Scientist: The target is the circadian clock oscillator protein KaiB: MSPRKTYILKLYVAGNTPNSVRALKTLKNILEVEFQGVYALKVIDVLKNPQLAEEDKILATPTLAKVLPLPVRRIIGDLSDREKVLIGLDLLYGELQDSDDF

The starting design is a 66-residue minibinder: SSERRKERIYERIEELAREYNEIFRRLEEEGEEGEEAEELEEELDEIWKKLEEAAIELREMEEEEQ

Folding the sequences together gives this model.
């Protein structure tokens, strides 16, 4: 039986800056629009939880980590780049870059 | 079989993720602080720990297959 597509995601932010709030809202919109399965998203404030960021070697925020499905991936930088985020999460492979013929 | 074990883990992950998401929505509705928000945050942490344990188990199984 093929693996189910349940997404386990972490978003590392530094405090409640407008960038952090915007990144979270953008990510949740992506998940609601492009995703047809189940997901869980944990937001980790590295200022409040430096141990978690250190364990995952997070050196920049915001960082989005896809824990599941495997392989584990991290997307760093401008999370307002919707297409980059979708490709990094493999959420676009059904609607990805018009690459169905790929 | 290992495929049956993976399937059960994925089923557990899906159930945990649905519960996590529902509690997360309740926390957003409760606002920032309060006794009820703290209880919801504790529930989220407990569920997340189980999700991570299941994800680690899947990763280890795939590494052993290589």
């Amino acid at each position: 039986m093929s693996p189910r597509k349940t997404y386990i995601l972490k978003l590392y932010v530094a405090g409640n800056t407008p960038n952090s709030v915007r990144a979270l809202k953008t990510l949740k919109n992506i998940l609601e629009v492009e995703f047809q399965g189940v997901y869980a998203l944990k937001v980790i404030d590295v200022l409040k939880n430096p141990q978690l960021a250190e364990e995952d070697k997070i050196l920049a925020t915001p960082t989005l980590a896809k824990v599941l499905p495997l392989p584990v991936r991290r997307i760093i930088g401008d999370l307002s780049d919707r297409e980059k985020v979708l490709i990094g999460l493999d959420l676009l492979y059904g609607e990805l870059q018009d690459s169905d013929d790929f | 079989s290992s495929e049956r074990r993976k399937e059960r883990i994925y089923e557990r992950i899906e159930e945990l993720a649905r519960e996590y998401n529902e509690i997360f929505r309740r926390l957003e509705e409760e606002g920032e602080e309060g006794e009820e928000a703290e209880e919801l945050e504790e529930e989220l942490d407990e569920i997340w720990k189980k999700l991570e344990e299941a994800a680690i188990e899947l990763r280890e199984m795939e590494e052993e297959e290589q």

Where do they meet?

Colleague: Two binder helices lie across the target's strand residues I8 to K10, V38 to K42, V67 and L68. Around them are the target's loop residues T6, L70 and V72 and its helical K28. The site mixes nonpolar side chains with positively charged lysines. All structures and outcomes here are model predictions, untested by experiment.

Scientist: What happens when the binder takes Y10E and R18H?

Colleague: Computed binding stays about the same, so the starting design remains the current lead. Both positions are in helix 1. Neither residue at 10 makes steady contact. R18 rests against target V38 and histidine loses that contact, apparently at little cost.

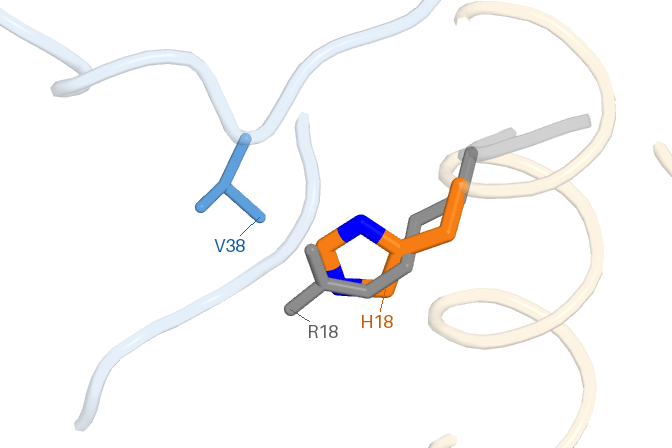
R18H beside target V38, with the old side chain gray, the new one orange and the target's residues blue. Only one of the repeated predictions is pictured each time, with dashes for its possible hydrogen bonds; the text follows the consensus of the predictions, so the two can differ.

Scientist: How about Y20H with W48F?

Colleague: The modelled interaction gets stronger, and both changes are carried forward. In helix 1, H20 keeps the tyrosine's contact with target A40 but loses its packing and backbone hydrogen bond with target L41. In helix 2, F48 covers target I8, K10, A40 and K42, as tryptophan does. The smaller ring may fit that patch better, but the contacts don't explain the gain or show which change supplies it.

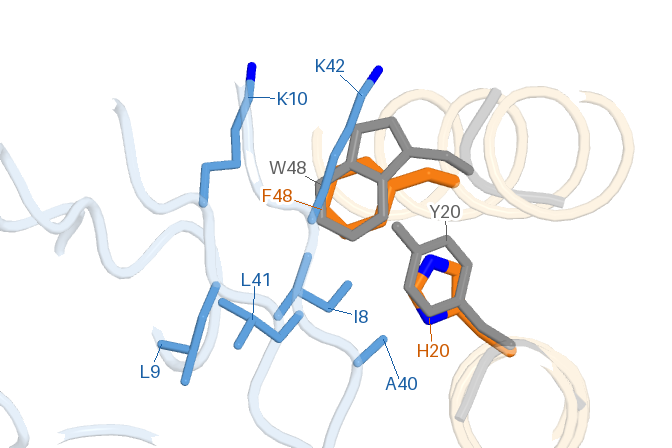
W48F and Y20H with target I8, K10, A40, L41 and K42.

Scientist: And I13D with E28L, both in helix 1?

Colleague: Predicted affinity falls sharply. I13 sits against target T6 and L68, whereas aspartate only grazes T6. L28 trades a salt bridge to target K28 for contact with target L24. The binder shifts, gaining some contacts but losing those from R18 to target V38, L51 to target I8 and E52 to target K10. A charge probably suits the largely nonpolar surroundings of position 13 poorly.

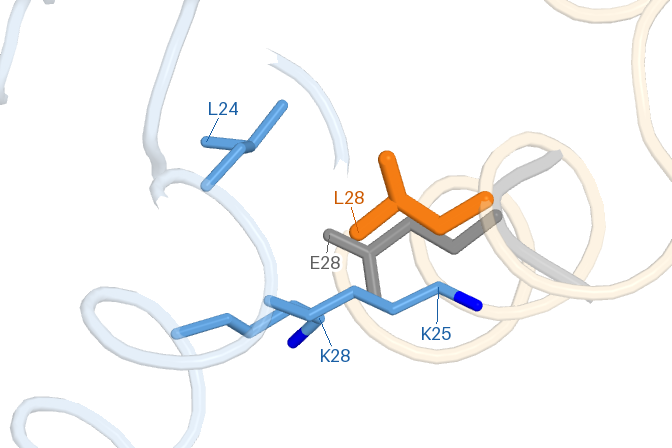
E28L near target L24, K25 and K28, with the old binder laid onto the new pose.

Scientist: What do E14T and F48Q do?

Colleague: They are predicted to weaken binding greatly, and the mutant has no reliable placement on the target. In the current lead, E14 in helix 1 leans on target V38, while F48 spans the strands. Glutamine lacks that broad nonpolar face, a plausible cause, though the shorter threonine could contribute.

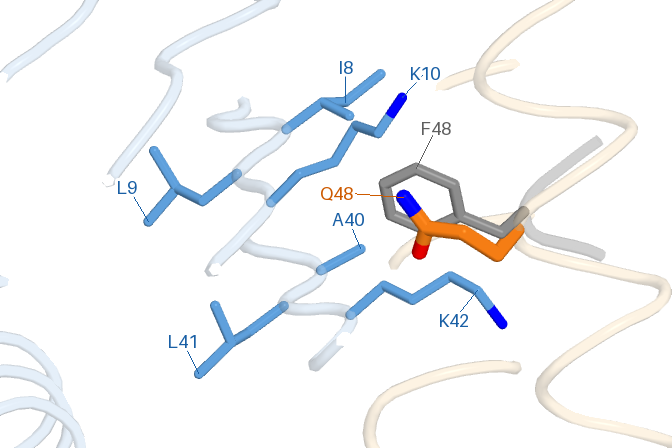
F48Q with target I8, K10, A40 and K42.

Scientist: Suppose we pair N21I with F48A.

Colleague: Computed binding drops steeply, and where this mutant would sit is uncertain. N21 in helix 1 touches and hydrogen-bonds to target Y39, a bond the isoleucine side chain cannot make. Alanine removes the ring at 48 altogether. Either loss could matter.

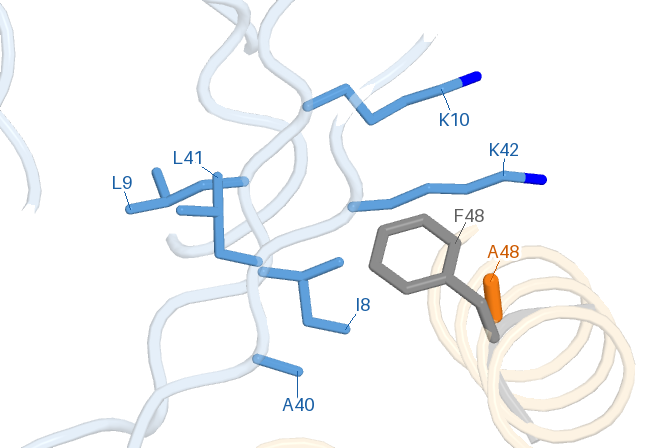
F48A near target I8, K10, A40 and K42, with the mutant laid onto the earlier design's pose.

Scientist: What about I13S and E28W?

Colleague: The pair is expected to reduce affinity. Serine only brushes target T6 and L68, where isoleucine packs against them. W28 gives up the salt bridge to target K28 and meets target L24, while binder Y10 picks up target P69. As with aspartate, a small polar residue seems to leave position 13 underfilled.

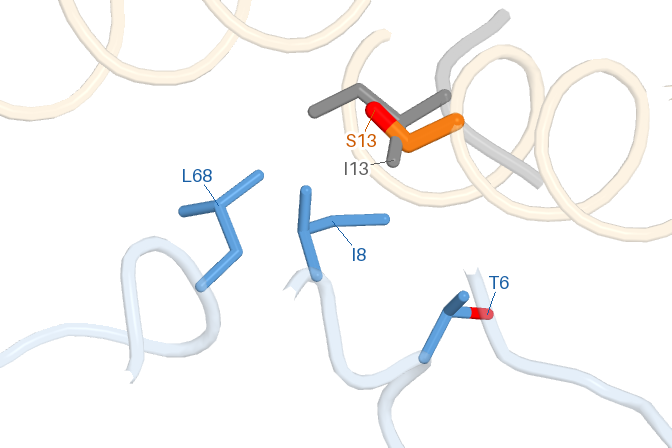
I13S with target T6, I8 and L68.

Scientist: Then I13V with F24T?

Colleague: Computed binding goes up, making this mutant the current lead. Valine keeps target T6 and L68 and also contacts target I8, so a compact nonpolar branch appears to suit the spot. Further along helix 1, F24 only skims target L41, and threonine has no lasting contact. Neither change appears alone, so the credit can't be divided.

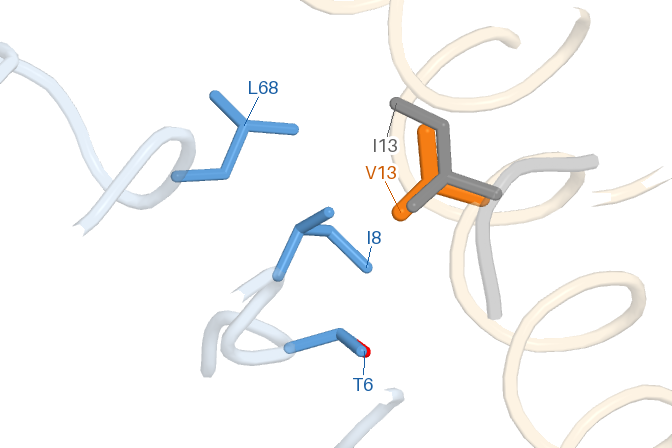
I13V with target T6, I8 and L68.

Scientist: Where do Y10Q and I56A leave us?

Colleague: The modelled interaction is essentially unchanged, and the current lead stays. Neither position 10 in helix 1 nor 56 in helix 2 holds a steady target contact before or after, which probably explains the tolerance.

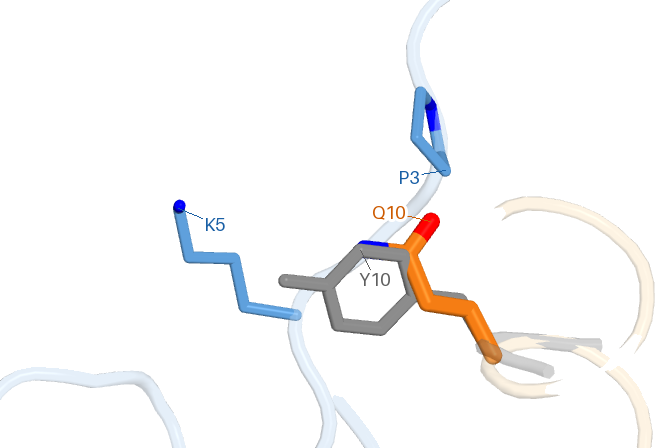
Y10Q near target P3 and K5.

Scientist: Take D45P and E52R, in helix 2.

Colleague: The modelled interaction gets weaker. Proline loses the salt bridge from D45 to target K42 and may disturb the helix. E52 packs against target K10 and pairs with its charge, whereas arginine sets one positive charge beside another. F48 also loses target A40. New contacts from E14 to target R4 and N21 to target Y39 don't seem to compensate.

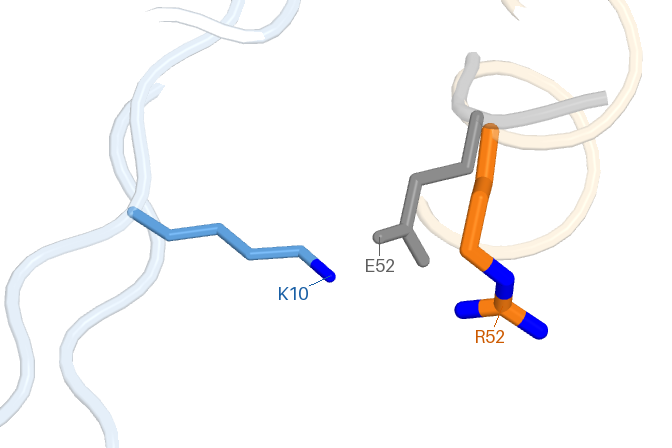
E52R beside target K10.

Scientist: What comes of A17G and H20S?

Colleague: A large loss of affinity is predicted. A17 in helix 1 lightly touches target T6, I8, V38, Y39 and A40, and glycine grazes only the last two. Serine likewise just brushes target Y39 and A40, where histidine packs against A40. F48 gains target L41, but E14 loses target V38. Trimming both side chains probably loosens the fit, and glycine also tends to destabilize helices.

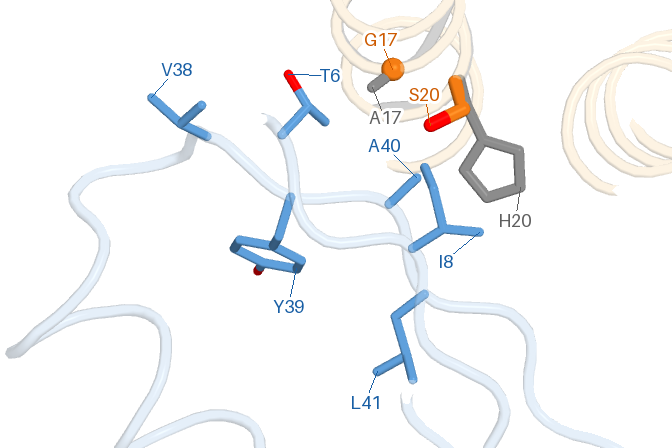
A17G and H20S with target T6, I8, V38, Y39 and A40.

Scientist: And A17M together with L58F?

Colleague: Computed binding goes far down. Methionine presses on target T6, Y39 and A40, but V13 loses target I8, and both E14 and R18 lose target V38. That suggests extra bulk at 17 props helix 1 away from the strands. In helix 2, F58 contacts target L70 in place of the leucine's partner, L68, which may add to the cost.

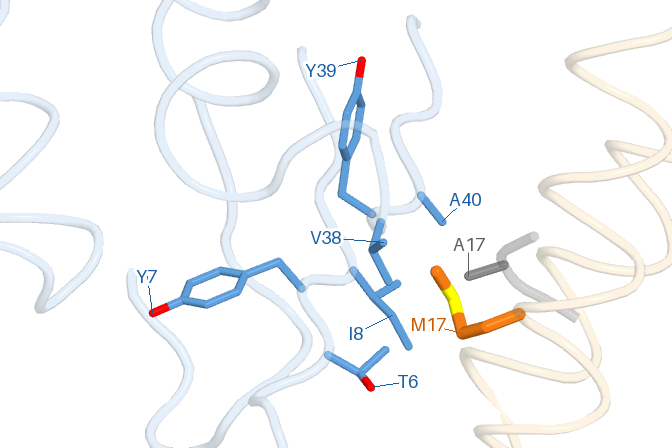
A17M with target T6, I8, V38, Y39 and A40.

Scientist: How does R18Y fare with E52R?

Colleague: The modelled interaction becomes much weaker. Tyrosine keeps the contact with target V38, while R52 again replaces a salt bridge with like charges near target K10. Repulsion is a likely contributor, but the contacts don't explain why this mutant does worse than the one with D45P.

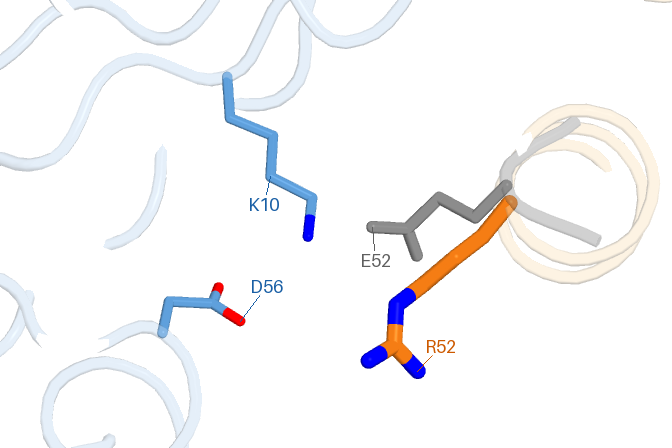
E52R with target K10 and D56.

Scientist: What is the effect of Y10S and L51N?

Colleague: They are expected to reduce affinity substantially. Position 10 still has no steady partner. In helix 2, N51 meets target I8 as leucine does, but puts a polar amide against a hydrocarbon side chain. F48 gains target L9, while E14 loses target V38 and E62 loses target L70. Given the earlier tolerance at 10, L51N is the likelier cause.

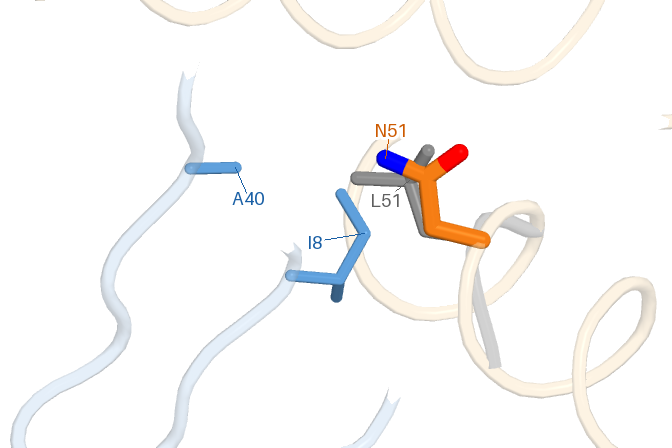
L51N with target I8 and A40.

Scientist: And L51N with A55N?

Colleague: Predicted binding is far weaker, with no trustworthy pose to inspect. In the current lead, L51 and A55 lie a helical turn apart, against target I8 and L68 respectively. Two amides there would probably give up water without finding good hydrogen-bond partners.

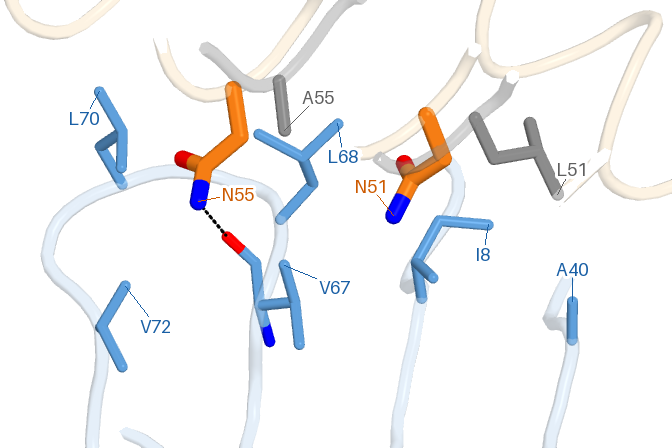
A55N and L51N with target I8, V67, L68 and L70.

Scientist: How about E28M and E62N?

Colleague: Computed binding hardly moves, so the current lead is kept. M28 loses the salt bridge to target K28, and N62, late in helix 2, only grazes the target L70 that glutamate rests on. Both contacts look dispensable, which points toward position 13 as the main problem in the I13D and I13S mutants.

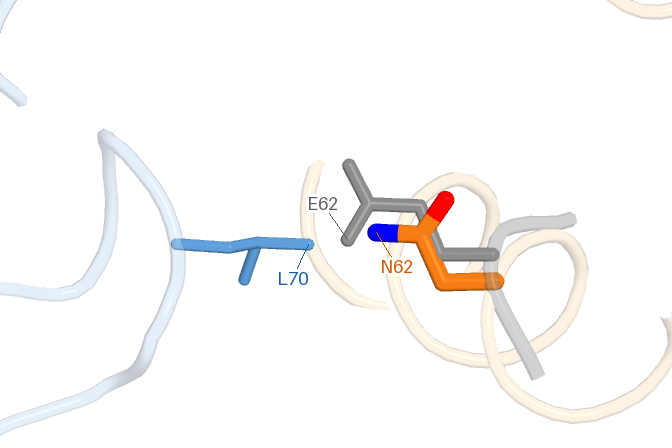
E62N beside target L70.

Scientist: What if we combine L58E and E62F?

Colleague: That is predicted to weaken binding. L58 packs against target L68, whereas glutamate makes only glancing contact with target K5, L68 and L70. F62 preserves the contact with target L70. Losing leucine's nonpolar packing is the more likely explanation.

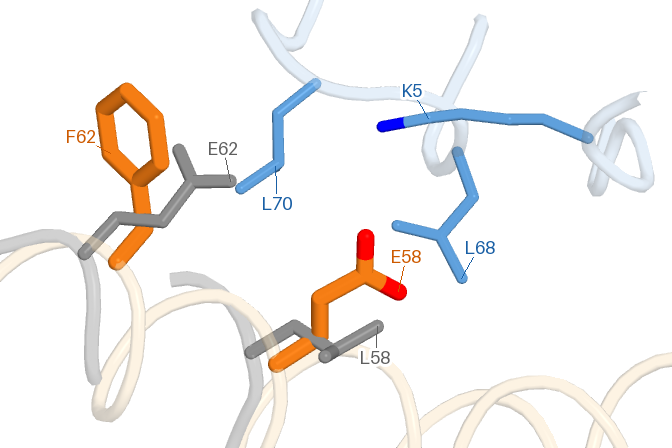
L58E and E62F with target K5, L68 and L70.

Scientist: What do Y10H and E52L give?

Colleague: Expected affinity is about level, and neither change is carried forward. H10 has no steady contact. L52 loses the salt bridge but packs against target K10 and V67. Nonpolar contact can apparently stand in for charge pairing, so arginine's trouble is probably its positive charge.

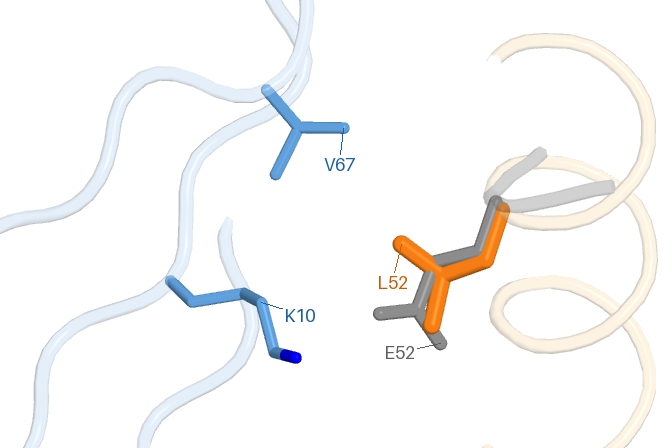
E52L with target K10 and V67.

Scientist: And A17V with F48L?

Colleague: The modelled interaction weakens markedly. Valine packs against target T6, V38, Y39 and A40, yet E14 and R18 lose target V38, echoing the apparent crowding by methionine. L48 keeps only target K42, losing I8, K10 and A40. Being nonpolar may not suffice at 48, though both changes could contribute.

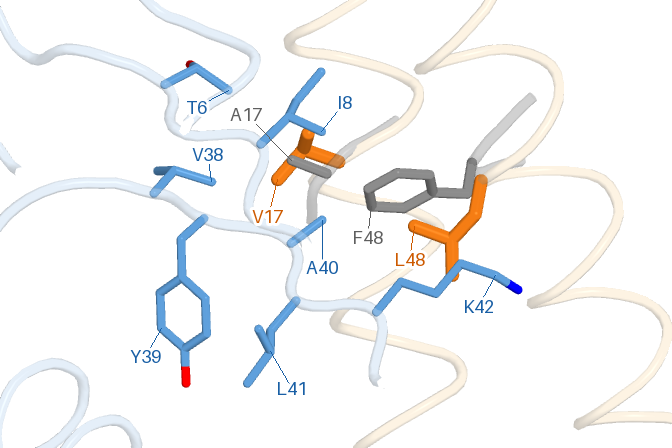
A17V and F48L with target T6, I8, K10, V38, Y39, A40 and K42.

Scientist: Which design is best overall?

Colleague: The one carrying I13V, Y20H, F24T and W48F. It is predicted to bind more strongly than the start, and its modelled interface is confident.

Its sequence is: SSERRKERIYERVEELAREHNEITRRLEEEGEEGEEAEELEEELDEIFKKLEEAAIELREMEEEEQ

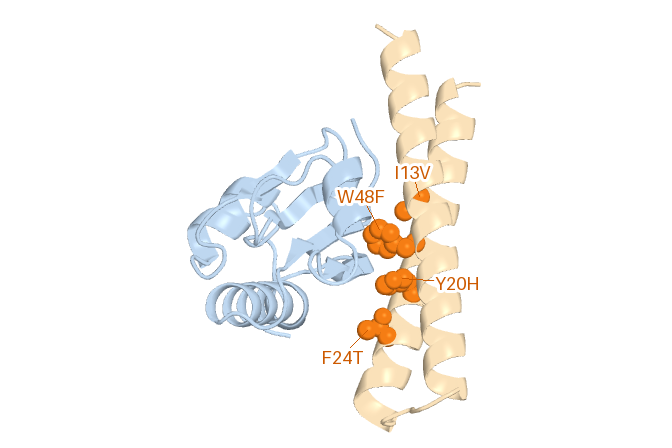
The whole final complex, with the target pale blue, the binder pale orange and side chains that differ from the start as orange spheres.

Scientist: So what does this target want from a binder?

Colleague: Since the changes come in pairs, individual preferences are inferences. The predictions favor an aromatic ring at binder position 48, phenylalanine in the best design, spanning target I8, K10, A40 and K42. Around it they favor nonpolar residues: valine or isoleucine at 13, leucine at 51 against target I8, and A55 and L58 against target L68. Alanine suits the tight space at 17. The best design also has H20 against target A40, N21 hydrogen-bonded to target Y39 and D45 paired with target K42. Glutamate or leucine serves at 52, while 10, 28, 56 and 62 look more forgiving.

The predictions argue against polar residues at 13, 51 or 58, glycine or added bulk at 17, losing the ring at 48, and a positive charge facing target K10.